The target is the cytidyltransferase-like domain-containing protein from unclassified Candidatus Peregrinibacteria, possibly a single domain of it.

Target sequence: MNKKILVMVFGTFDYLHAGHENLFRQARELGDEIIAVVAKDKTVKAIKGHSPDHSEKERIENLKATGWADQIVLGHHKDRTKAIKEFKPDVIALGYDQFAFTYRLEKLLMDIHLNTKIVRLKPYRPDIYKSSILREKLIEESARVNV

Starting minibinder: QEETVSKKDFVDMVREMFKLDKEQAEKLFDIFVKKGKESDPDRLTRTTFVKYIQKLGGVPEDIARQMFWVLLNQ

Backbone model:
Amino acid sequence: MNKKILVMVFGTFDYLHAGHENLFRQARELGDEIIAVVAKDKTVKAIKGHSPDHSEKERIENLKATGWADQIVLGHHKDRTKAIKEFKPDVIALGYDQFAFTYRLEKLLMDIHLNTKIVRLKPYRPDIYKSSILREKLIEESARVNV
Amino acid sequence: QEETVSKKDFVDMVREMFKLDKEQAEKLFDIFVKKGKESDPDRLTRTTFVKYIQKLGGVPEDIARQMFWVLLNQ
């Protein structure tokens, strides 16, 4: 039996578009099977302040119709690691807009004893908030006297 | 009841994600508290965090909201 490389991606997947297709194309280059973790309505609402336009059931069905992923599962509210623990992916592929998801992710993987590789996917647009530029902007503001 | 994050958690995230030292991160926290007129000087609301990480850091709103969520549920 050949070992299959399992790639996990995360997203809301409301209104599927070419950016999503590109994300899955890059993920396919990283492994043999793709698991897509679809955010719960409750989680999207907690983050954005409003529910997505399509329900989690509709978003899963719409994504399934594309054939872009081999498995589609519903994510967990408040705990980004539960799907990772359950499916034990070989690769987590993160889009450029998922910068916040990377916070302490390597430590979390180590704590649960996984050798999962984190891959940041190629951005489609220039990064205007690069670490060095952003650091300069924040330092300039912190040094200013405000009234 | 609006959810809030602590000064320590904010500082730890900002130091790691934006490569600020502790003093810089603490000053930034205090600037957010002042600009957002927070009632508790040691905590930030979602509204204040999202607004000023965007305005001062140039971070898109969606990413700012995700950052706050990660802080709440880390």

All structures and effects of edits described here were inferred by computation, and none was measured.

The starting binder served as the template, the best design so far. The first variant changed E to K at position 16, M to Q at 17 and K to Q at 35. I'd call it a heavy loser for predicted binding. In the binder's first helix, E16 had rested against target Y103, and M17 against target F99, A100 and Y103. The variant could not be placed reliably, perhaps because polar glutamine suited that greasy patch poorly.

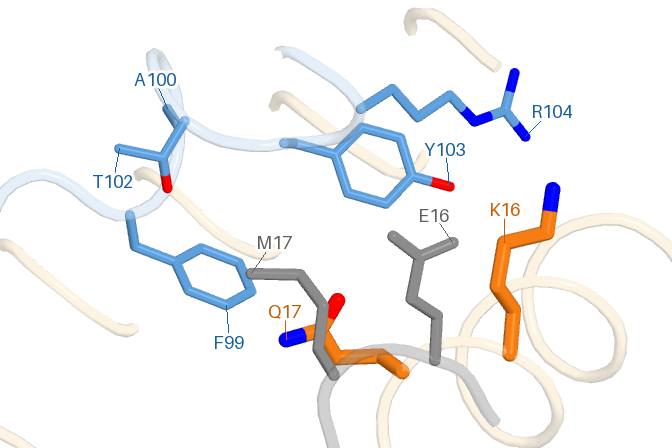
Binder M to Q at 17 and E to K at 16 near target F99, A100 and Y103, with old side chains gray, new ones orange and target residues blue. Only one of the repeated predictions is pictured each time, with dashes for its possible hydrogen bonds; only those that persist from model to model count as bonds in the text.

With M to R at position 17, K to E at 35 and Q to E at 74, predicted binding was far weaker than the template's. No dependable pose emerged. The edits put a charge where M17 had met the target's aromatic rings and altered Q74, which had hydrogen-bonded to target R104, so the cause could not be isolated.

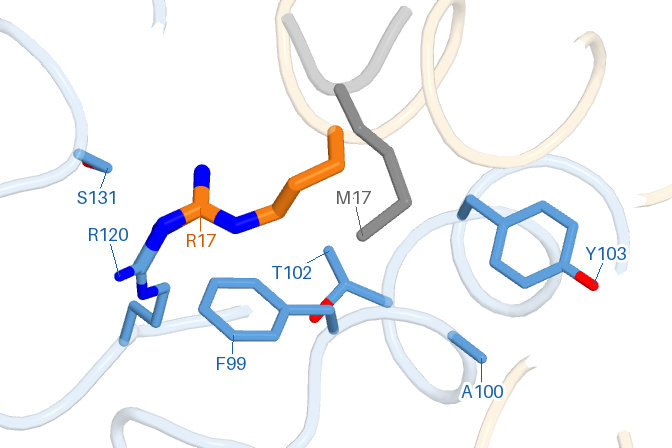
Binder M to R at 17 near target F99, A100 and Y103.

Following Q to E at position 24 and G to L at 58, the complex showed about the same modelled binding. E24, in helix 2, formed a salt bridge with target R135, and L58, in a loop, reached target L134. Binder F18, L20 and P60 each lost a contact, which may have cancelled those gains. The template was kept.

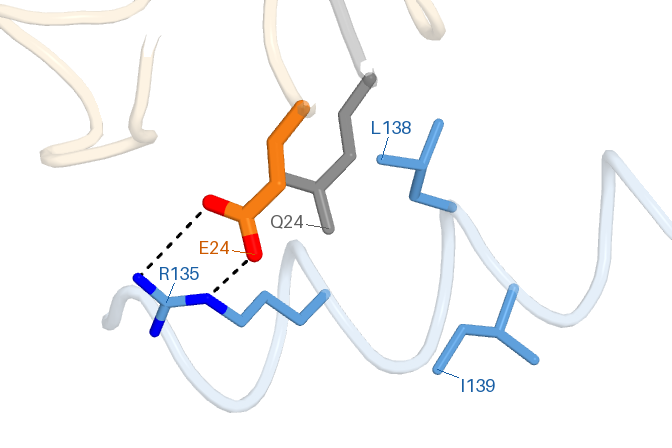
Binder Q to E at 24 with target R135, L138 and I139.

In silico, affinity declined with D to W at position 12 and G to N at 57. Tryptophan could not keep the salt bridge from D12 to target R104, and asparagine added bulk where G57, in helix 3, had skimmed target L134 and L138. Either could have mattered, but the pose was too uncertain to say.

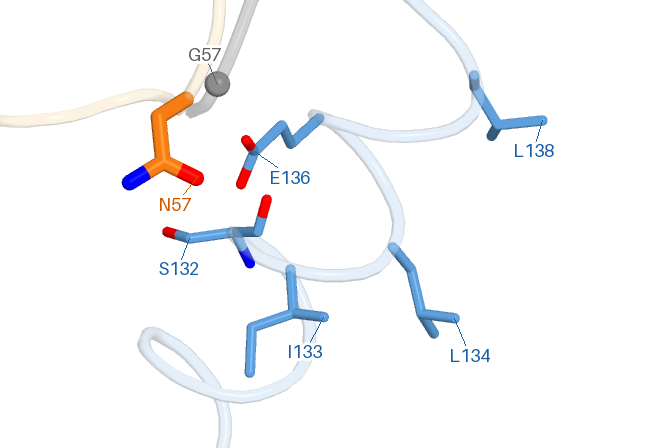
Binder G to N at 57 near target L134 and L138.

The predicted effect of L to V at position 20, I to Q at 31 and L to P at 71 was strongly negative. L20 had leaned on target I139, and I31 on target S142. The new contacts could not be determined. Proline tends to break helices, so P71 may have disrupted the binder's helix 4.

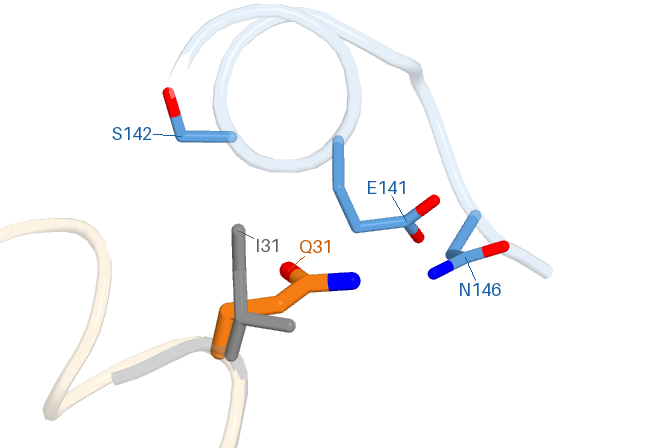
Binder I to Q at 31, overlaid on the template's pose, near target E141 and S142.

Taken together, K to Y at position 34, R to N at 65 and L to R at 71 appeared to strongly disfavor binding in the model. Only R65 had made substantial contact, lying along target I47 and K48 from helix 4. The placement became unreliable, possibly because asparagine was too short to do the same.

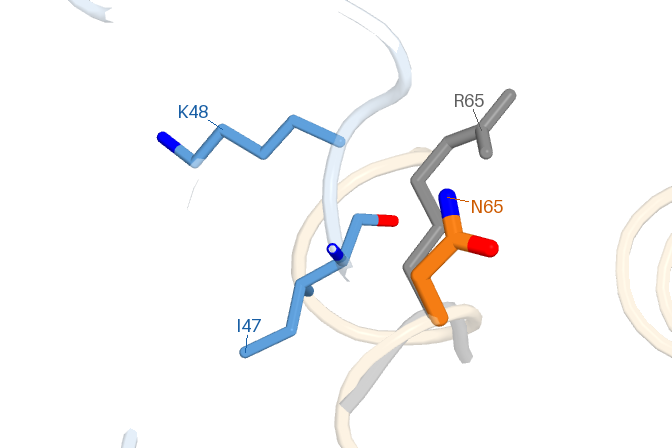
Binder R to N at 65, overlaid on the template's pose, beside target I47 and K48.

I'd call L to F at position 28, R to Y at 65 and V to W at 70 a large predicted loss. L28 had touched target L138, and V70 had sat against target A100 and Y103. Three new rings may have crowded the interface, though no trustworthy pose was available to show it.

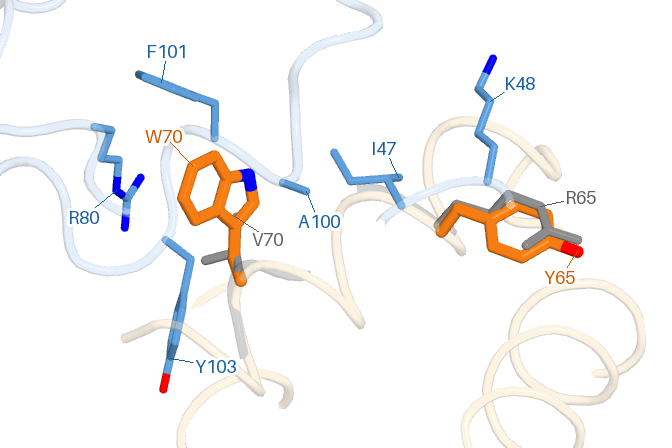
Binder V to W at 70 and R to Y at 65 with target I47, K48, A100 and Y103.

For M to S at position 13 and G to A at 57, computed binding fell below the template's. M13 had lain against target Y103 and made a backbone hydrogen bond to it, whereas the small serine hardly reached it. A57 gained target I133 and L134, but the salt bridge from binder D12 to target R104 disappeared. The losses apparently weighed more.

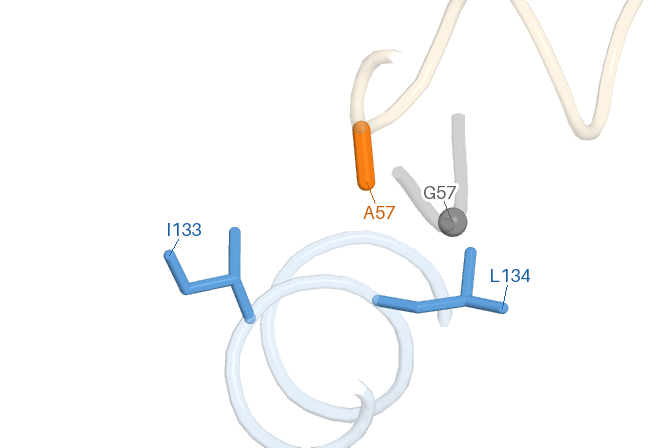
Binder G to A at 57, with the old binder overlaid on the new pose, beside target I133 and L134.

Following L to Y at position 56 and L to V at 72, modelled binding was impaired. Y56, in helix 3, added a hydrogen bond to target E141, while position 72 stayed off the interface. Binder F18 and L20 lost target L138 and I139, respectively, so the new bond may have come at the cost of hydrophobic packing.

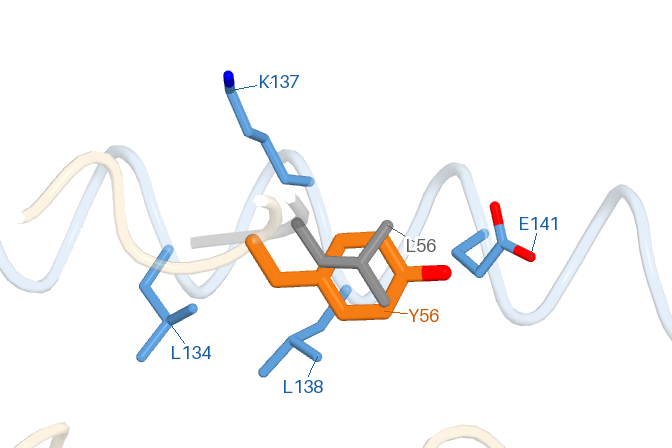
Binder L to Y at 56 with target L138 and E141.

In silico, affinity dropped with R to Q at position 65 and Q to I at 74. Glutamine offered less reach toward target I47 and K48, and the isoleucine side chain could not hydrogen-bond to target R104. With the pose in doubt, both explanations remained tentative.

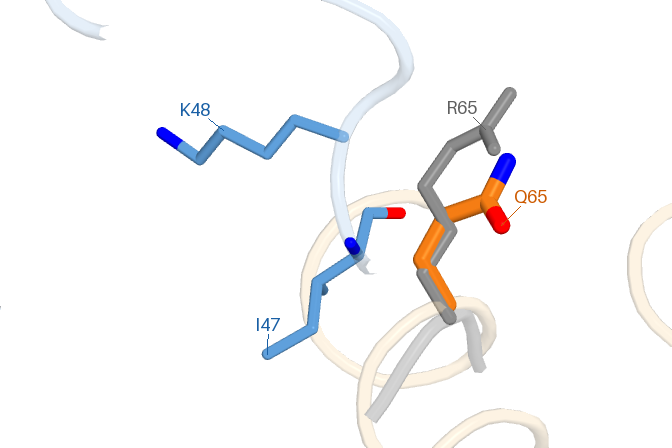
Binder R to Q at 65 beside target I47 and K48.

The computed effect of G to P at position 57, Q to E at 66 and W to H at 69 was negative. W69, in helix 4, had spanned target T43, A46, I47, H77 and K78. Histidine kept only I47 and a hydrogen bond to the H77 backbone, probably too little to replace the broad indole ring. E66 touched target I47, and P57 made no lasting contact.

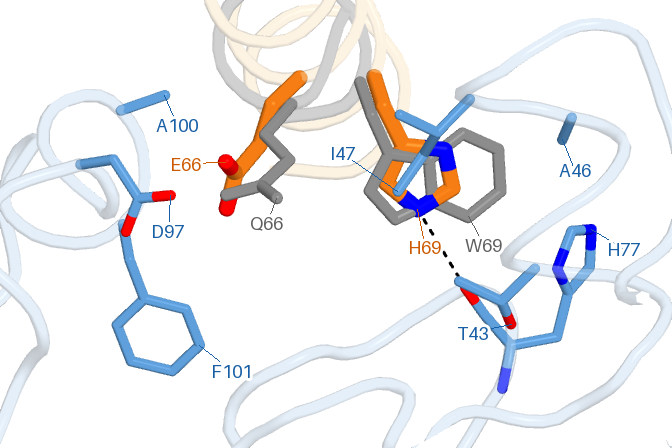
Binder W to H at 69 and Q to E at 66 with target T43, A46, I47 and H77.

As a set, M to L at position 17, K to R at 27 and I to Q at 63 appeared to strongly favor predicted binding. I63, in helix 4, had only packed against target D97, F99 and Y129, whereas Q63 hydrogen-bonded to the backbone of target D97, F99 and A100. An amide can both donate and accept hydrogen bonds, which plausibly suited that exposed backbone. R27 bonded to the backbone of target S142, and L17 kept hydrophobic contact with target F99 and Y103. No edit could be credited alone, and all three entered the new template.

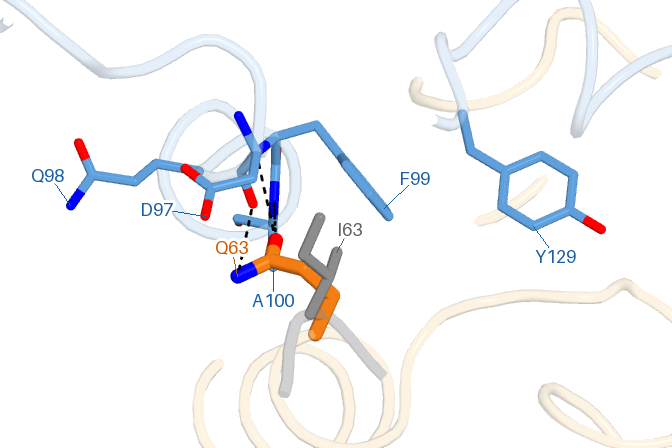
Binder I to Q at 63 with target D97, Q98, F99 and A100.

I'd call E to M at position 16 and R to I at 65 a major predicted setback. E16 and R65 had hydrogen-bonded to the backbone of target R104 and I47, respectively, which neither nonpolar side chain could do. M16 lay against target Y103 and E106, and I65 left the interface. The binder shifted, and its D12 lost the salt bridge to target R104.

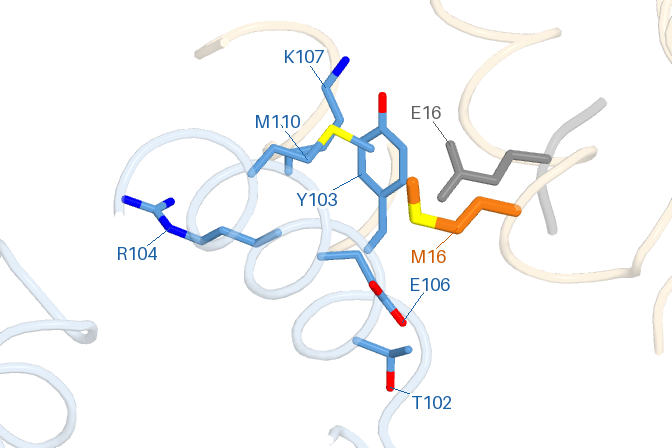
Binder E to M at 16 with target Y103, R104 and E106.

With L to M at position 17, L to K at 56 and M to R at 67, expected binding was far below the template's, and the pose was unresolved. Methionine at 17 had been compatible with the starting pose, so the new charges seemed likelier causes, especially where M67 had covered target F99 and A100.

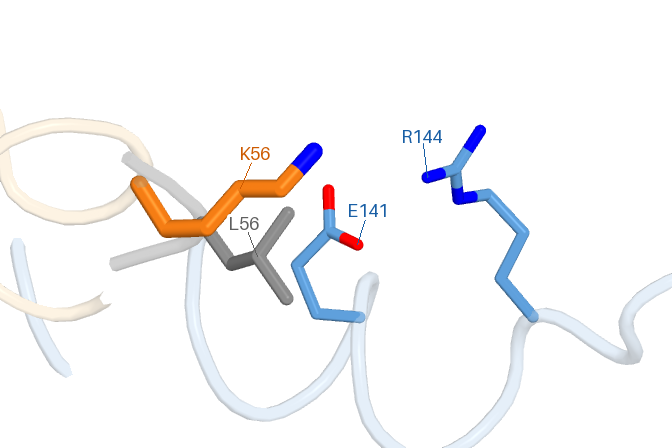
Binder L to K at 56, overlaid on the template's pose, near target E141 and R144.

Following L to A at position 56 and V to I at 70, modelled binding improved. A56 still touched target E141, and binder K35 gained a salt bridge to that residue, perhaps because alanine left more room. I70, one carbon larger than valine, lay against target R80 and A100 instead of Y103. Their separate shares were unknown, and both edits were carried into the template.

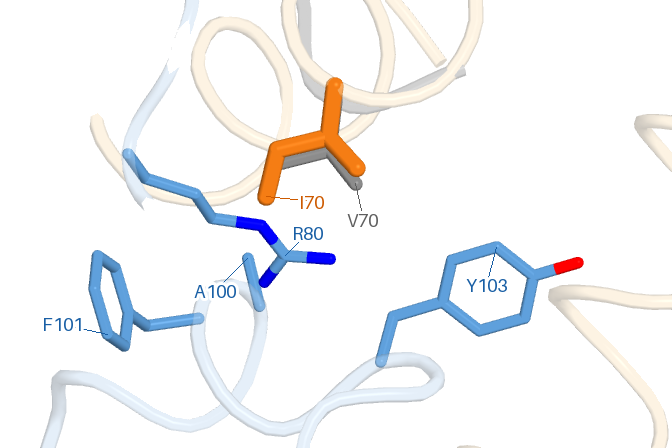
Binder V to I at 70 with target R80, A100 and Y103.

In silico, affinity stayed on par with the template after I to G at position 31, Y to F at 52 and Q to M at 54. Glycine gave up I31's contacts with target E141, S142 and V147, and binder K34 and K35 also lost V147. Positions 52 and 54 stayed away from the target. This edge of the interface seemed to contribute little, and the template stood.

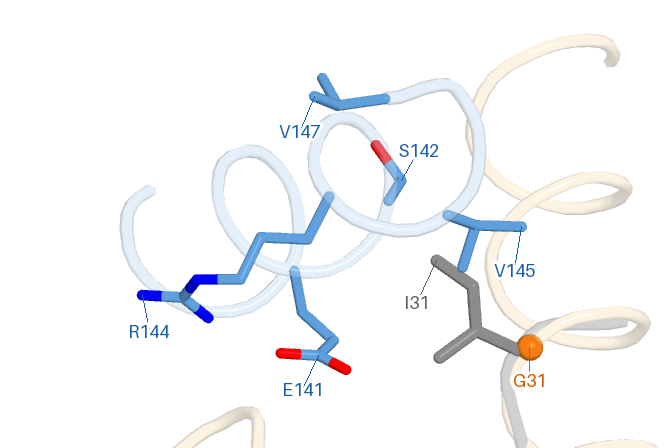
Binder I to G at 31 with target E141, S142, V145 and V147.

The predicted effect of M to F at position 13 and L to F at 71 was sharply negative. Both original residues had touched target Y103, and only F13 still did. Farther off, binder V59 and P60 lost target F99, and Q63 lost its bond to the target D97 backbone. The rigid rings may have disturbed how helix 4 was seated.

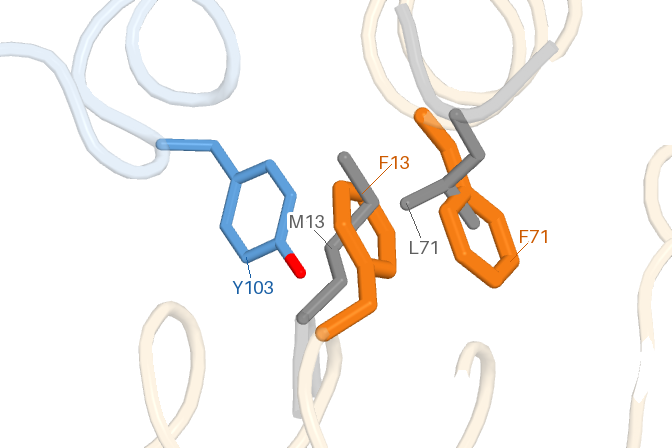
Binder M to F at 13 and L to F at 71 around target Y103.

In combination, I to K at position 53 and Q to L at 74 appeared to disfavor computed binding. I53, in helix 3, had rested on target L138, which lysine only grazed. L74 touched target Y103 and R104 but gave up the hydrogen bond to R104, and binder R65 lost its bond to the target I47 backbone. The added nonpolar contact apparently did not compensate.

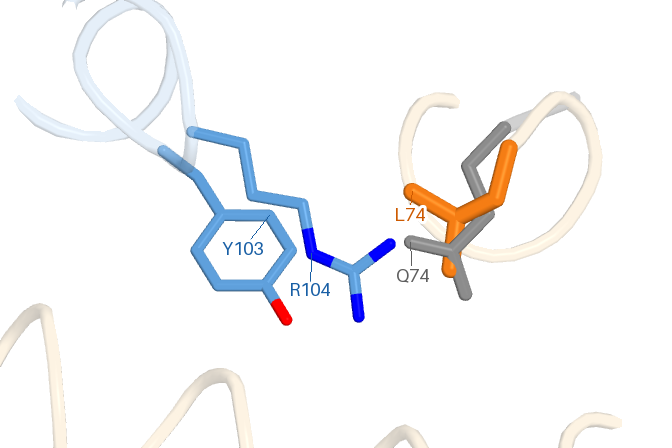
Binder Q to L at 74 with target Y103 and R104.

I'd call Q to F at position 24, I to W at 53 and I to W at 70 a heavy loser for predicted binding. The original residues had met target I139, L138, and R80 with A100, respectively. As in the earlier variant carrying W70, no reliable pose formed, suggesting that large rings did not fit.

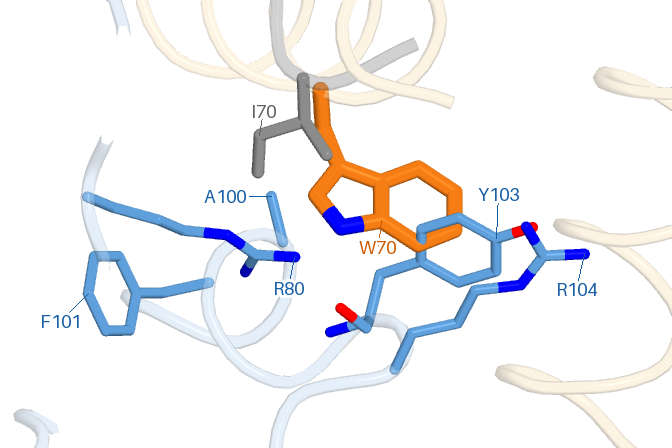
Binder I to W at 70, overlaid on the template's pose, near target R80, A100 and Y103.

The best design overall carried M to L at position 17, K to R at 27, L to A at 56, I to Q at 63 and V to I at 70. Its interface was confidently modelled, and its predicted binding was far better than the starting binder's.

Final sequence: QEETVSKKDFVDMVRELFKLDKEQAERLFDIFVKKGKESDPDRLTRTTFVKYIQKAGGVPEDQARQMFWILLNQ

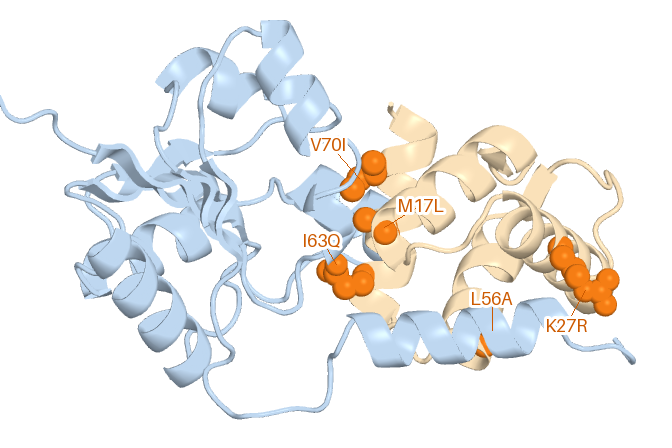
The final complex, with the target pale blue, the binder pale orange and side chains that differ from the start as orange spheres.

The predictions favored a binder that covered target F99, A100 and Y103 with medium-sized nonpolar side chains at positions 13, 17, 67, 70 and 71. Binder F18, L20, L28 and I53 covered a second hydrophobic patch formed by target L134, L138 and I139, while the broad ring of W69 lay against target I47, H77 and their neighbors. Around these, the favored designs used polar anchors: binder Q63, R65 and R27 for exposed target backbone, and D12, E16 and Q74 for target R104. Small side chains at 56 and 57 were preferred, whereas 24, 31 and 58 tolerated some change.

The predictions argued against charges on the patch around target F99, new aromatic rings at 13, 70 or 71, proline within helices, and replacing R65 or the partners of target R104. Because every variant combined edits, these preferences remained inferences about individual positions.